Nanobody mutations at the surface of a DUF2087 protein

The target was a DUF2087 domain-containing protein from Mycoplasmatota, and the sequence used may represent a single domain of it.

Target sequence: MKFDISDDDFNAFLETYVLSRTPLKFKEVPAKEKRKYMMLCMIIHHIDPTKIYHEFELNDILKPMVDDYVMIRRYLVDYGFLNREIDGSKYWVDCDLTEYSKFNKA

Starting nanobody (VHH) sequence: QVQLVESGGGSVQAGGSLRLSCAASGNTSSINRMGWFRQAPGKEREGVAALLVKRRTAYYADSVKGRFTVSLDNAKNTVYLQMNSLKPEDTALYYCAALYRERDDDNGGLYTKYYWGQGTQVTVSA

Predicted complex (target, then binder):
């Protein structure tokens, strides 16, 4: 993981930025990087690691979670959770989800 | 460059088993993920199984969990898909895919190339 995230850090993030966990929905994209990273760690568990996505399919997953889903899609790539083809037509999971298991709880 | 050759496809009756093989050749040291995909006529290609090579972590589509197992033989650079309890719905052209990470020399960004095999047909009769 990119940051050392304590239970207190994660609980404060949940209280401030998460509107619902089932279904997953966020108030907004955090400005500070550690908080943004915790958001990405939660989101990645909603993306099927066996699938290759067209951009519109990935957008359909992200849209219910956050208003600025385009920004989140870019961050998922930039932080190494997803990768994509050079032309941007296809996306896939490029991380080990077991590293983020503590963020995958209802 | 990486080249992938699938084998092991064929016809079986429902409840049967097949083992697919995918031999990788070329510069395979940069492969971080290998996977199996399938495409039935008139349907979109779907992911079946994926293997994170370094961690040996496997992922499976819900439709095949408990029936299919992906494994890697590092000595032969070969990934396998063991398919048990086959159903007619598993009928498809099965593709092996390898994913390796490469830096974009022109833009300095990180990106990944996908290499695909030619495919091997699996047909499951009722």
């Amino acid at each position: 993981m990119k940051f050392d995230i304590s239970d207190d850090d994660f609980n404060a993030f949940l209280e401030t930025y998460v509107l619902s966990r089932t279904p997953l929905k966020f108030k907004e994209v955090p400005a500070k990087e550690k908080r943004k990273y915790m958001m990405l760690c939660m989101i990645i568990h909603h993306i099927d690691p066996t699938k290759i996505y067209h951009e519109f399919e990935l957008n359909d997953i992200l849209k219910p979670m956050v208003d600025d889903y385009v920004m989140i899609r870019r961050y998922l790539v930039d932080y190494g959770f997803l990768n994509r083809e050079i032309d941007g037509s296809k996306y896939w999971v490029d991380c080990d989800l077991t590293e983020y298991s503590k963020f995958n709880k209802a | 460059q990486v080249q992938l050759v699938e084998s092991g496809g064929g016809s079986v009756q429902a409840g049967g088993s097949l083992r697919l093989s995918c031999a990788a050749s070329g510069n395979t040291s940069s492969i971080n993920r290998m996977g199996w995909f399938r495409q039935a006529p008139g349907k979109e290609r779907e992911g079946v199984a994926a293997l994170l090579v370094k961690r040996r972590t496997a992922y499976y589509a819900d439709s095949v969990k408990g029936r299919f197992t992906v494994s890697l033989d590092n000595a032969k650079n070969t990934v396998y898909l063991q398919m048990n309890s086959l159903k007619p719905e598993d009928t498809a052209l099965y593709y092996c895919a390898a994913l390796y990470r490469e830096r974009d020399d022109d833009n300095g960004g990180l990106y990944t190339k996908y290499y695909w095999g030619q495919g091997t047909q699996v047909t499951v009769s009722a």

The site comprised the target's P49 to I52 loop, strand residues N83, W92 and V93, nearby loop residues E85, K90 and D94 to D96, and helical L97. Numbering runs sequentially along each chain rather than by an antibody scheme. All structures and effects described here were computed, not measured. Each step mutated the working design, the best so far, and was compared with it.

1. The first step changed T to N at position 57 and Y to H at position 114. T57, in CDR2, had grazed target D96, while Y114, in CDR3, had packed against target I52 and W92. Affinity was expected to stay about the same, and neither mutation was kept. N57 hydrogen-bonded to D96 and H114 traded W92 for target K90, so gains and losses may have cancelled.

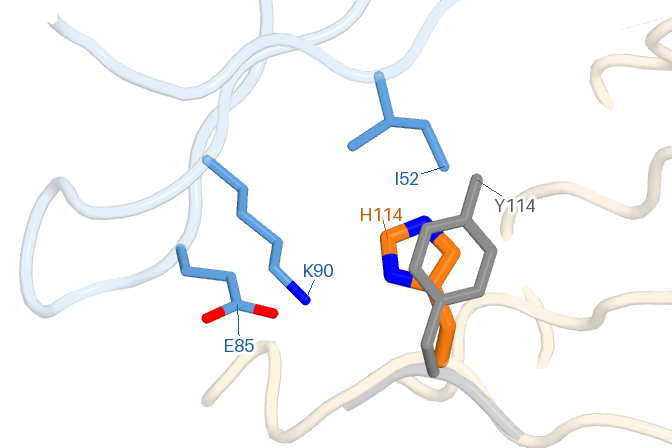
Y to H at position 114 near target I52, E85 and K90, with the old side chain gray, the new one orange and target residues blue. In every panel, a dashed line is a polar contact in that particular model; some don't hold up in repeat predictions, and the text doesn't count them.

2. R became K at position 33, and Y became W at position 59. In CDR1, R33 had hydrogen-bonded to the target backbone at P49 and V93; in CDR2, Y59 had packed on target P49 and L97 and bonded to the L97 backbone. The pair was expected to reduce affinity sharply and was discarded. No reliable binding pose emerged, leaving the cause unresolved.

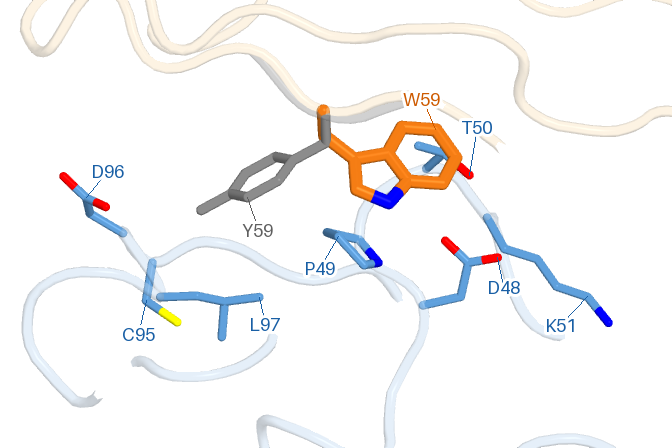
Y to W at position 59, overlaid on the earlier pose near target P49 and L97.

3. Y to I at position 59 was combined with T to Y at position 112. Y59 had rested on target P49 and L97, and T112, in CDR3, had bonded to target N83 and packed on W92. A large loss of affinity was predicted, and both were dropped. The complex could not be modelled with confidence; lost hydrogen bonds or crowding at 112 were possible causes.

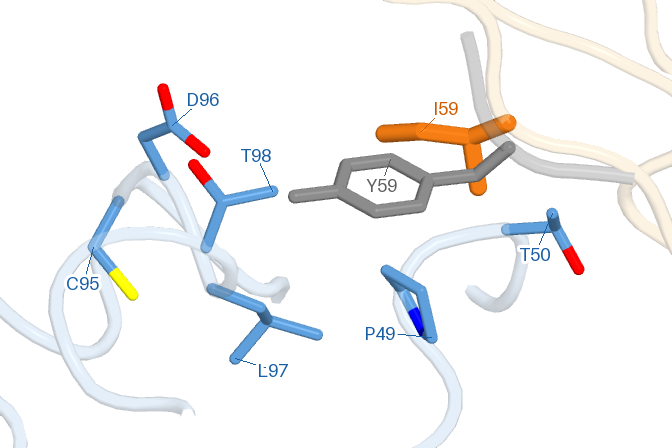
Y to I at position 59, overlaid on the earlier pose near target P49, C95 and L97.

4. L to P at position 110 replaced a CDR3 residue that only brushed target N83. Expected affinity hardly moved, and the leucine stayed. P110 made no lasting target contact, suggesting that this position contributed little.

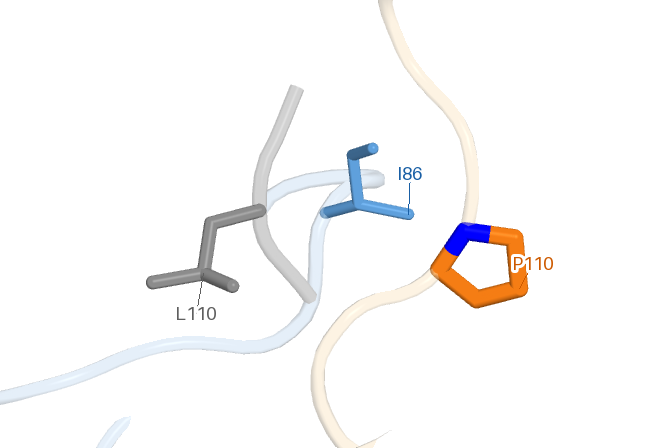
L to P at position 110 near target I86.

5. Next came R to G at position 55 and Y to R at position 114. R55, in CDR2, had formed salt bridges with target D96 and E99, and Y114 had lain against target I52 and W92. The mutations were expected to reduce affinity and were rejected. The pose was uncertain, and losing either the long side chain or the aromatic ring might have mattered.

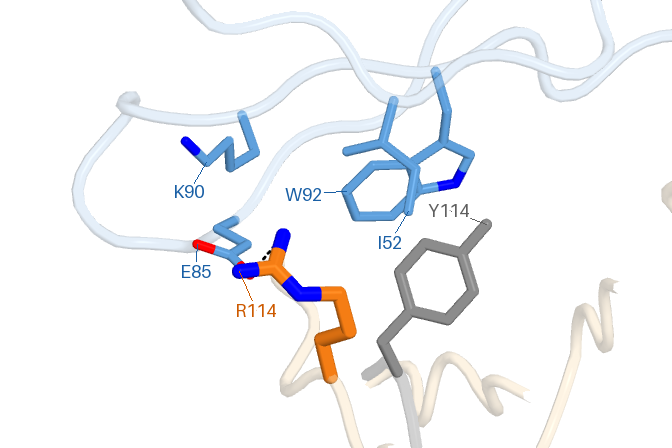
Y to R at position 114 among target I52, E85, K90 and W92.

6. Y to W at position 114 altered the ring packed against target I52 and W92. This mutation was expected to enhance affinity greatly and entered the working design. W114 kept both partners, and its broader indole probably covered their nonpolar surfaces more fully. Elsewhere, binder T57 and Y59 gained hydrogen bonds to target D96, while binder Y111 left target I86.

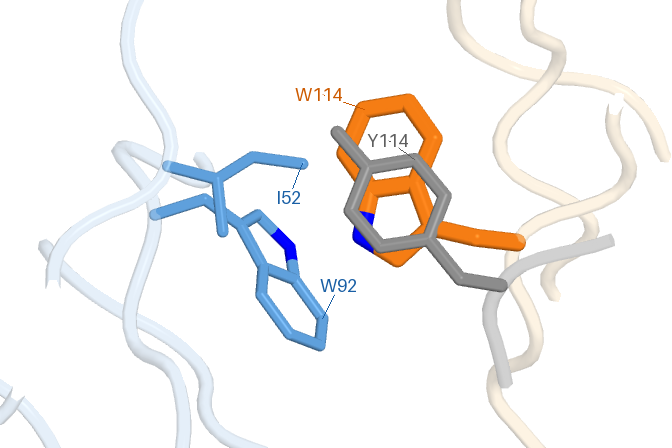
Y to W at position 114 beside target I52 and W92.

7. R was changed to K at position 55, and T to V at position 57. R55 had paired with target D96 and E99, and T57 had bonded to and packed on D96. Together they were expected to enhance affinity, and both were carried forward. V57 still packed on D96, while K55 and binder L52 settled against target D94 and C95, and binder R33 reached target W92. Closer packing may have outweighed the lost salt bridges and hydrogen bonds, though neither mutation was tested alone.

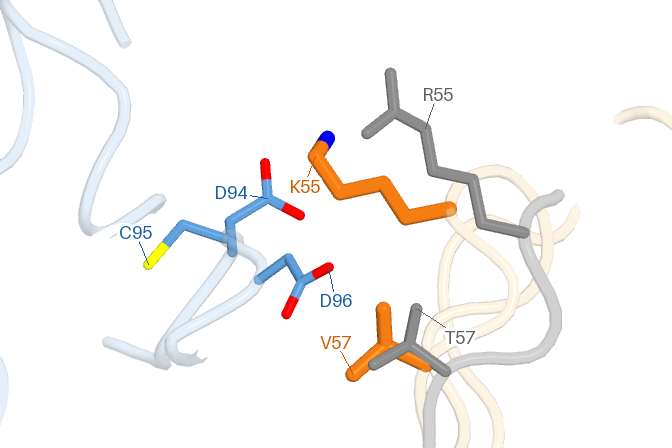
R to K at position 55 and T to V at position 57 along target D94, C95 and D96.

8. This step made Y to F at position 59 and N to F at position 107. Besides packing, Y59 had by now bonded to the target backbone at C95 and L97; N107, in CDR3, had no stable partner. Affinity was expected to fall, so the working design stood. F59 packed on target P49, V93 and L97 but lost both bonds, F107 remained free, and binder K55 exchanged its packing for polar contacts with target D94. The missing hydroxyl was a plausible cause.

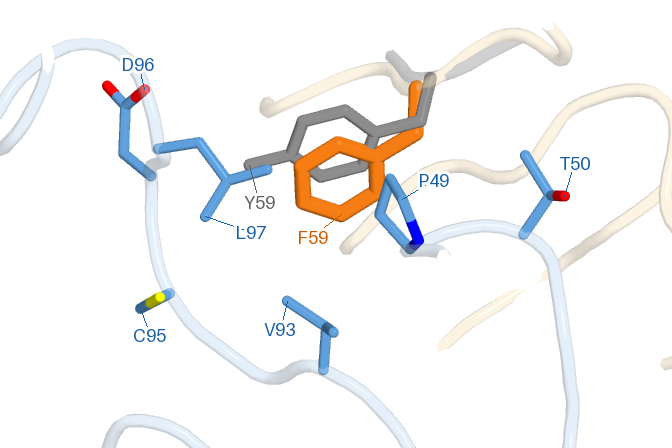
Y to F at position 59 near target P49, V93, C95 and L97.

9. L to Y at position 52 accompanied N to F at position 107. Binder L52, in CDR2, had packed on target D94 and C95, whereas N107 had no steady contact. The variant was expected to reduce affinity severely and was set aside. Y52 bonded to the target's V93 backbone and new salt bridges appeared elsewhere, but positions 33, 52 and 55 all lost packing. The larger ring may have disrupted the fit, although F107, still without a partner, could also have contributed.

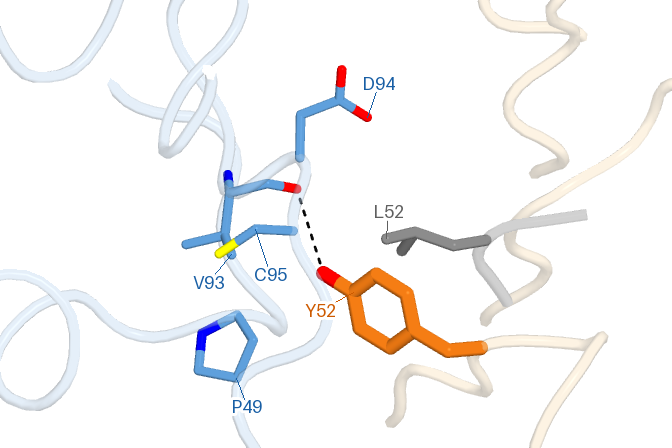
L to Y at position 52 near target V93, D94 and C95.

10. K gave way to Y at position 55, and N to S at position 107. K55 had lain on target D94 and C95, and N107 had been free. No real change in affinity was expected, and neither was adopted. Y55 packed along D94 to D96 and bonded to the D94 backbone, binder L52 lost C95, and S107 stayed free. Position 55 apparently did not require a positive charge.

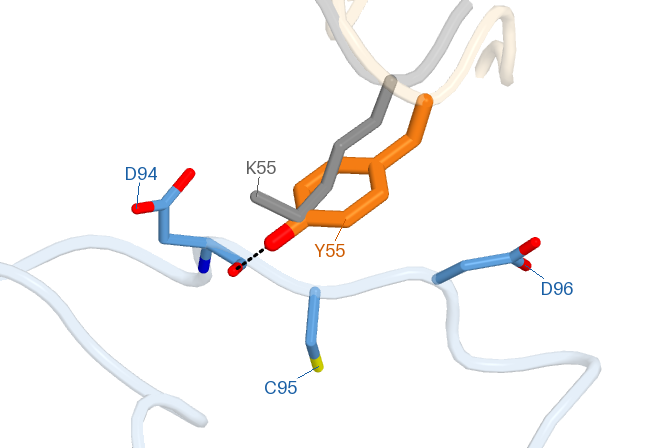
K to Y at position 55 beside target D94, C95 and D96.

11. M to V at position 34 was paired with T to N at position 112. M34, in CDR1, had no regular target contact, and T112 by this stage only skimmed target R84 and E85. Enhanced affinity was expected, and both joined the working design. N112 packed on target W92, while V34 stayed off the interface. That packing may have helped, but so might an indirect effect of V34 on the nanobody's shape.

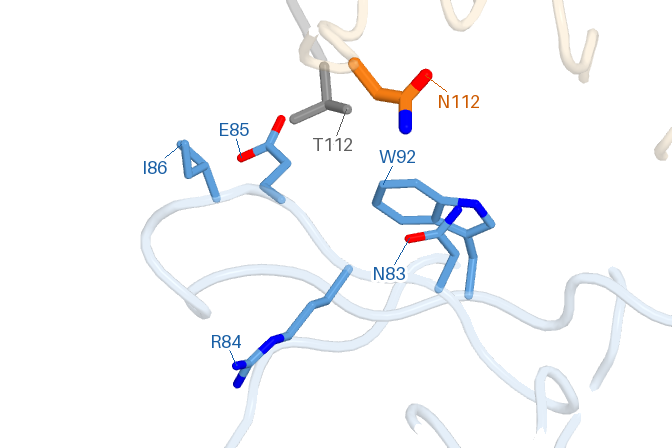
T to N at position 112 near target R84, E85 and W92.

12. Y to V at position 59 came with W to K at position 114. Y59 had engaged target P49, C95 and L97, and W114 had covered target I52, E85 and W92. Expected affinity dropped steeply, and the variant was abandoned. No dependable pose was found, perhaps because two well-packed rings disappeared at once.

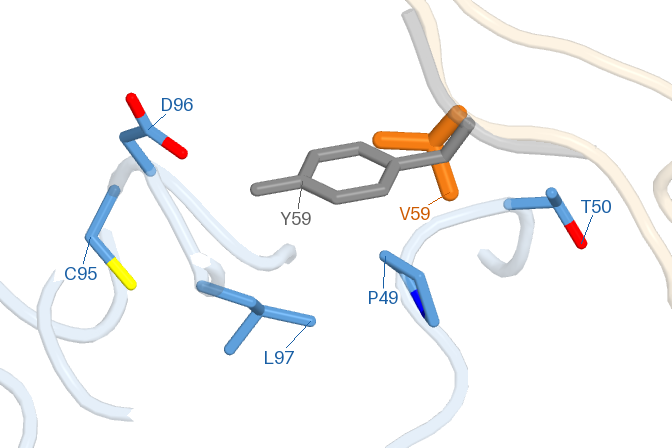
Y to V at position 59, overlaid on the earlier pose near target P49, C95 and L97.

13. In CDR3, L was changed to F at position 99 and N to H at position 112. Both old residues had packed on target W92. The pair was expected to leave affinity roughly unchanged and was not retained. F99 held that contact, H112 merely grazed target R84 to I86, and binder W114 gained a backbone hydrogen bond to target E85. These small shifts may have offset one another.

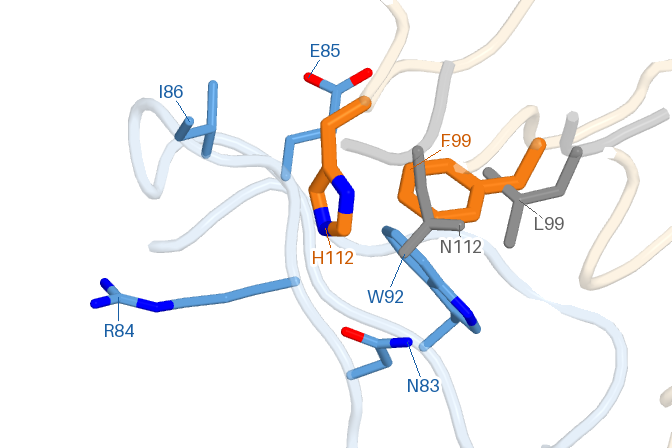
L to F at position 99 and N to H at position 112 near target R84, E85 and W92.

14. N to V at position 112 replaced an amide lying against target W92. Predicted affinity was similar, so asparagine remained. V112 packed on the same ring, implying that the amide's polarity was unimportant.

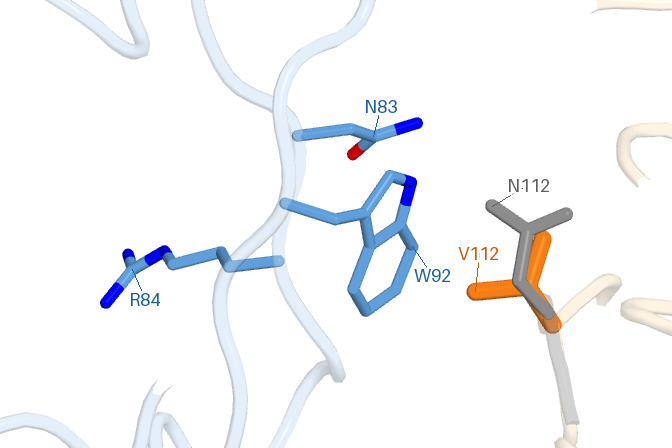
N to V at position 112 near target N83, R84 and W92.

15. R to I at position 33 removed a side chain that had packed on target W92 and bonded to the P49 and V93 backbone. Little effect on affinity was expected, and arginine stayed. I33 made only glancing contact with target W92 to D94. The lost contacts did not explain this tolerance, but arginine appeared dispensable in this design.

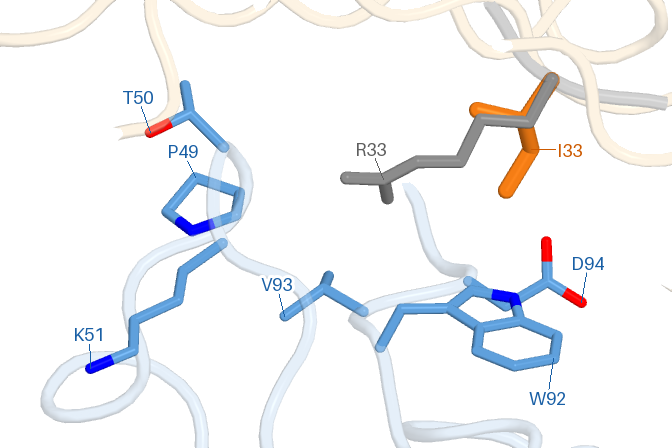
R to I at position 33 near target P49, W92, V93 and D94.

16. Y to F at position 59 was tried with L to I at position 99. Y59 had packed on target P49 and L97 and made two backbone bonds, while L99 had touched target W92. This combination was expected to reduce affinity and was not kept. I99 preserved its contact, but F59 again packed without hydrogen bonding, and binder K55 lost target C95. The parallel with step 8 pointed to the tyrosine hydroxyl.

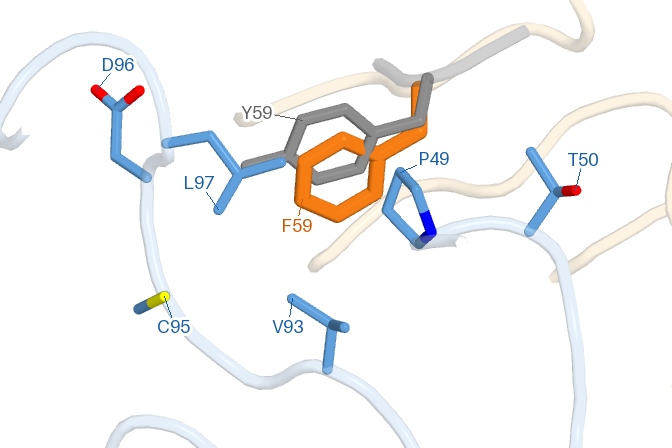
Y to F at position 59 among target P49, V93, C95 and L97.

17. R to T at position 33 was joined by Y to W at position 59. R33 had contacted target P49, W92 and V93, and Y59 had met P49, C95 and L97. A major reduction in affinity was expected, and both were rejected. The pose could not be established. Since position 33 had tolerated isoleucine, W59 was the likelier culprit, possibly through its bulk and missing hydroxyl.

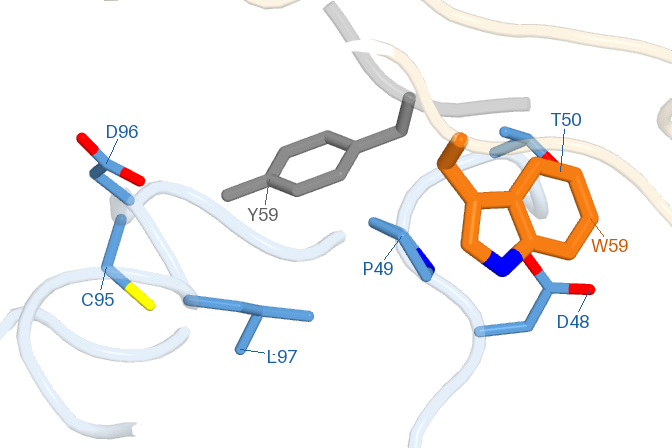
Y to W at position 59 near target P49, C95, D96 and L97.

The best design was that of step 11, carrying V34, K55, V57, N112 and W114. Its interface was modelled confidently, and its expected affinity was far higher than the starting nanobody's.

Final sequence: QVQLVESGGGSVQAGGSLRLSCAASGNTSSINRVGWFRQAPGKEREGVAALLVKKRVAYYADSVKGRFTVSLDNAKNTVYLQMNSLKPEDTALYYCAALYRERDDDNGGLYNKWYWGQGTQVTVSA

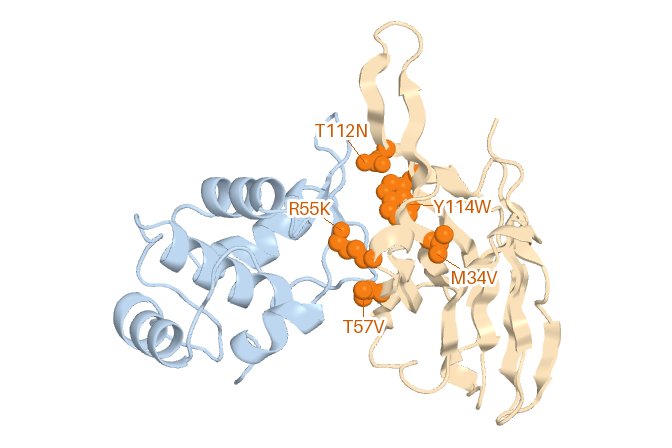
The final complex, with the target pale blue, the nanobody pale orange and the mutated side chains as orange spheres.

The predictions favored a binder that covered target I52 and W92 with a large aromatic residue. Tryptophan at position 114 gave the only gain traceable to one mutation, and was supported by binder F37 and W116 on I52 and binder L99 on W92. At position 112, a modest side chain, asparagine or valine, sufficed.

They also favored tyrosine at position 59, packing on target P49 and L97 and hydrogen-bonding to the backbone. Every variant replacing it fared worse, although each carried a second mutation. Along target D94 to D96, close packing seemed to count for more than salt bridges, with leucine at binder position 52, lysine or tyrosine at 55 and valine at 57. Positions 33 and 110 showed some tolerance. The changes to avoid, on the evidence of paired mutations, were loss of Y59, a basic residue at 114 and a bulky ring at 52.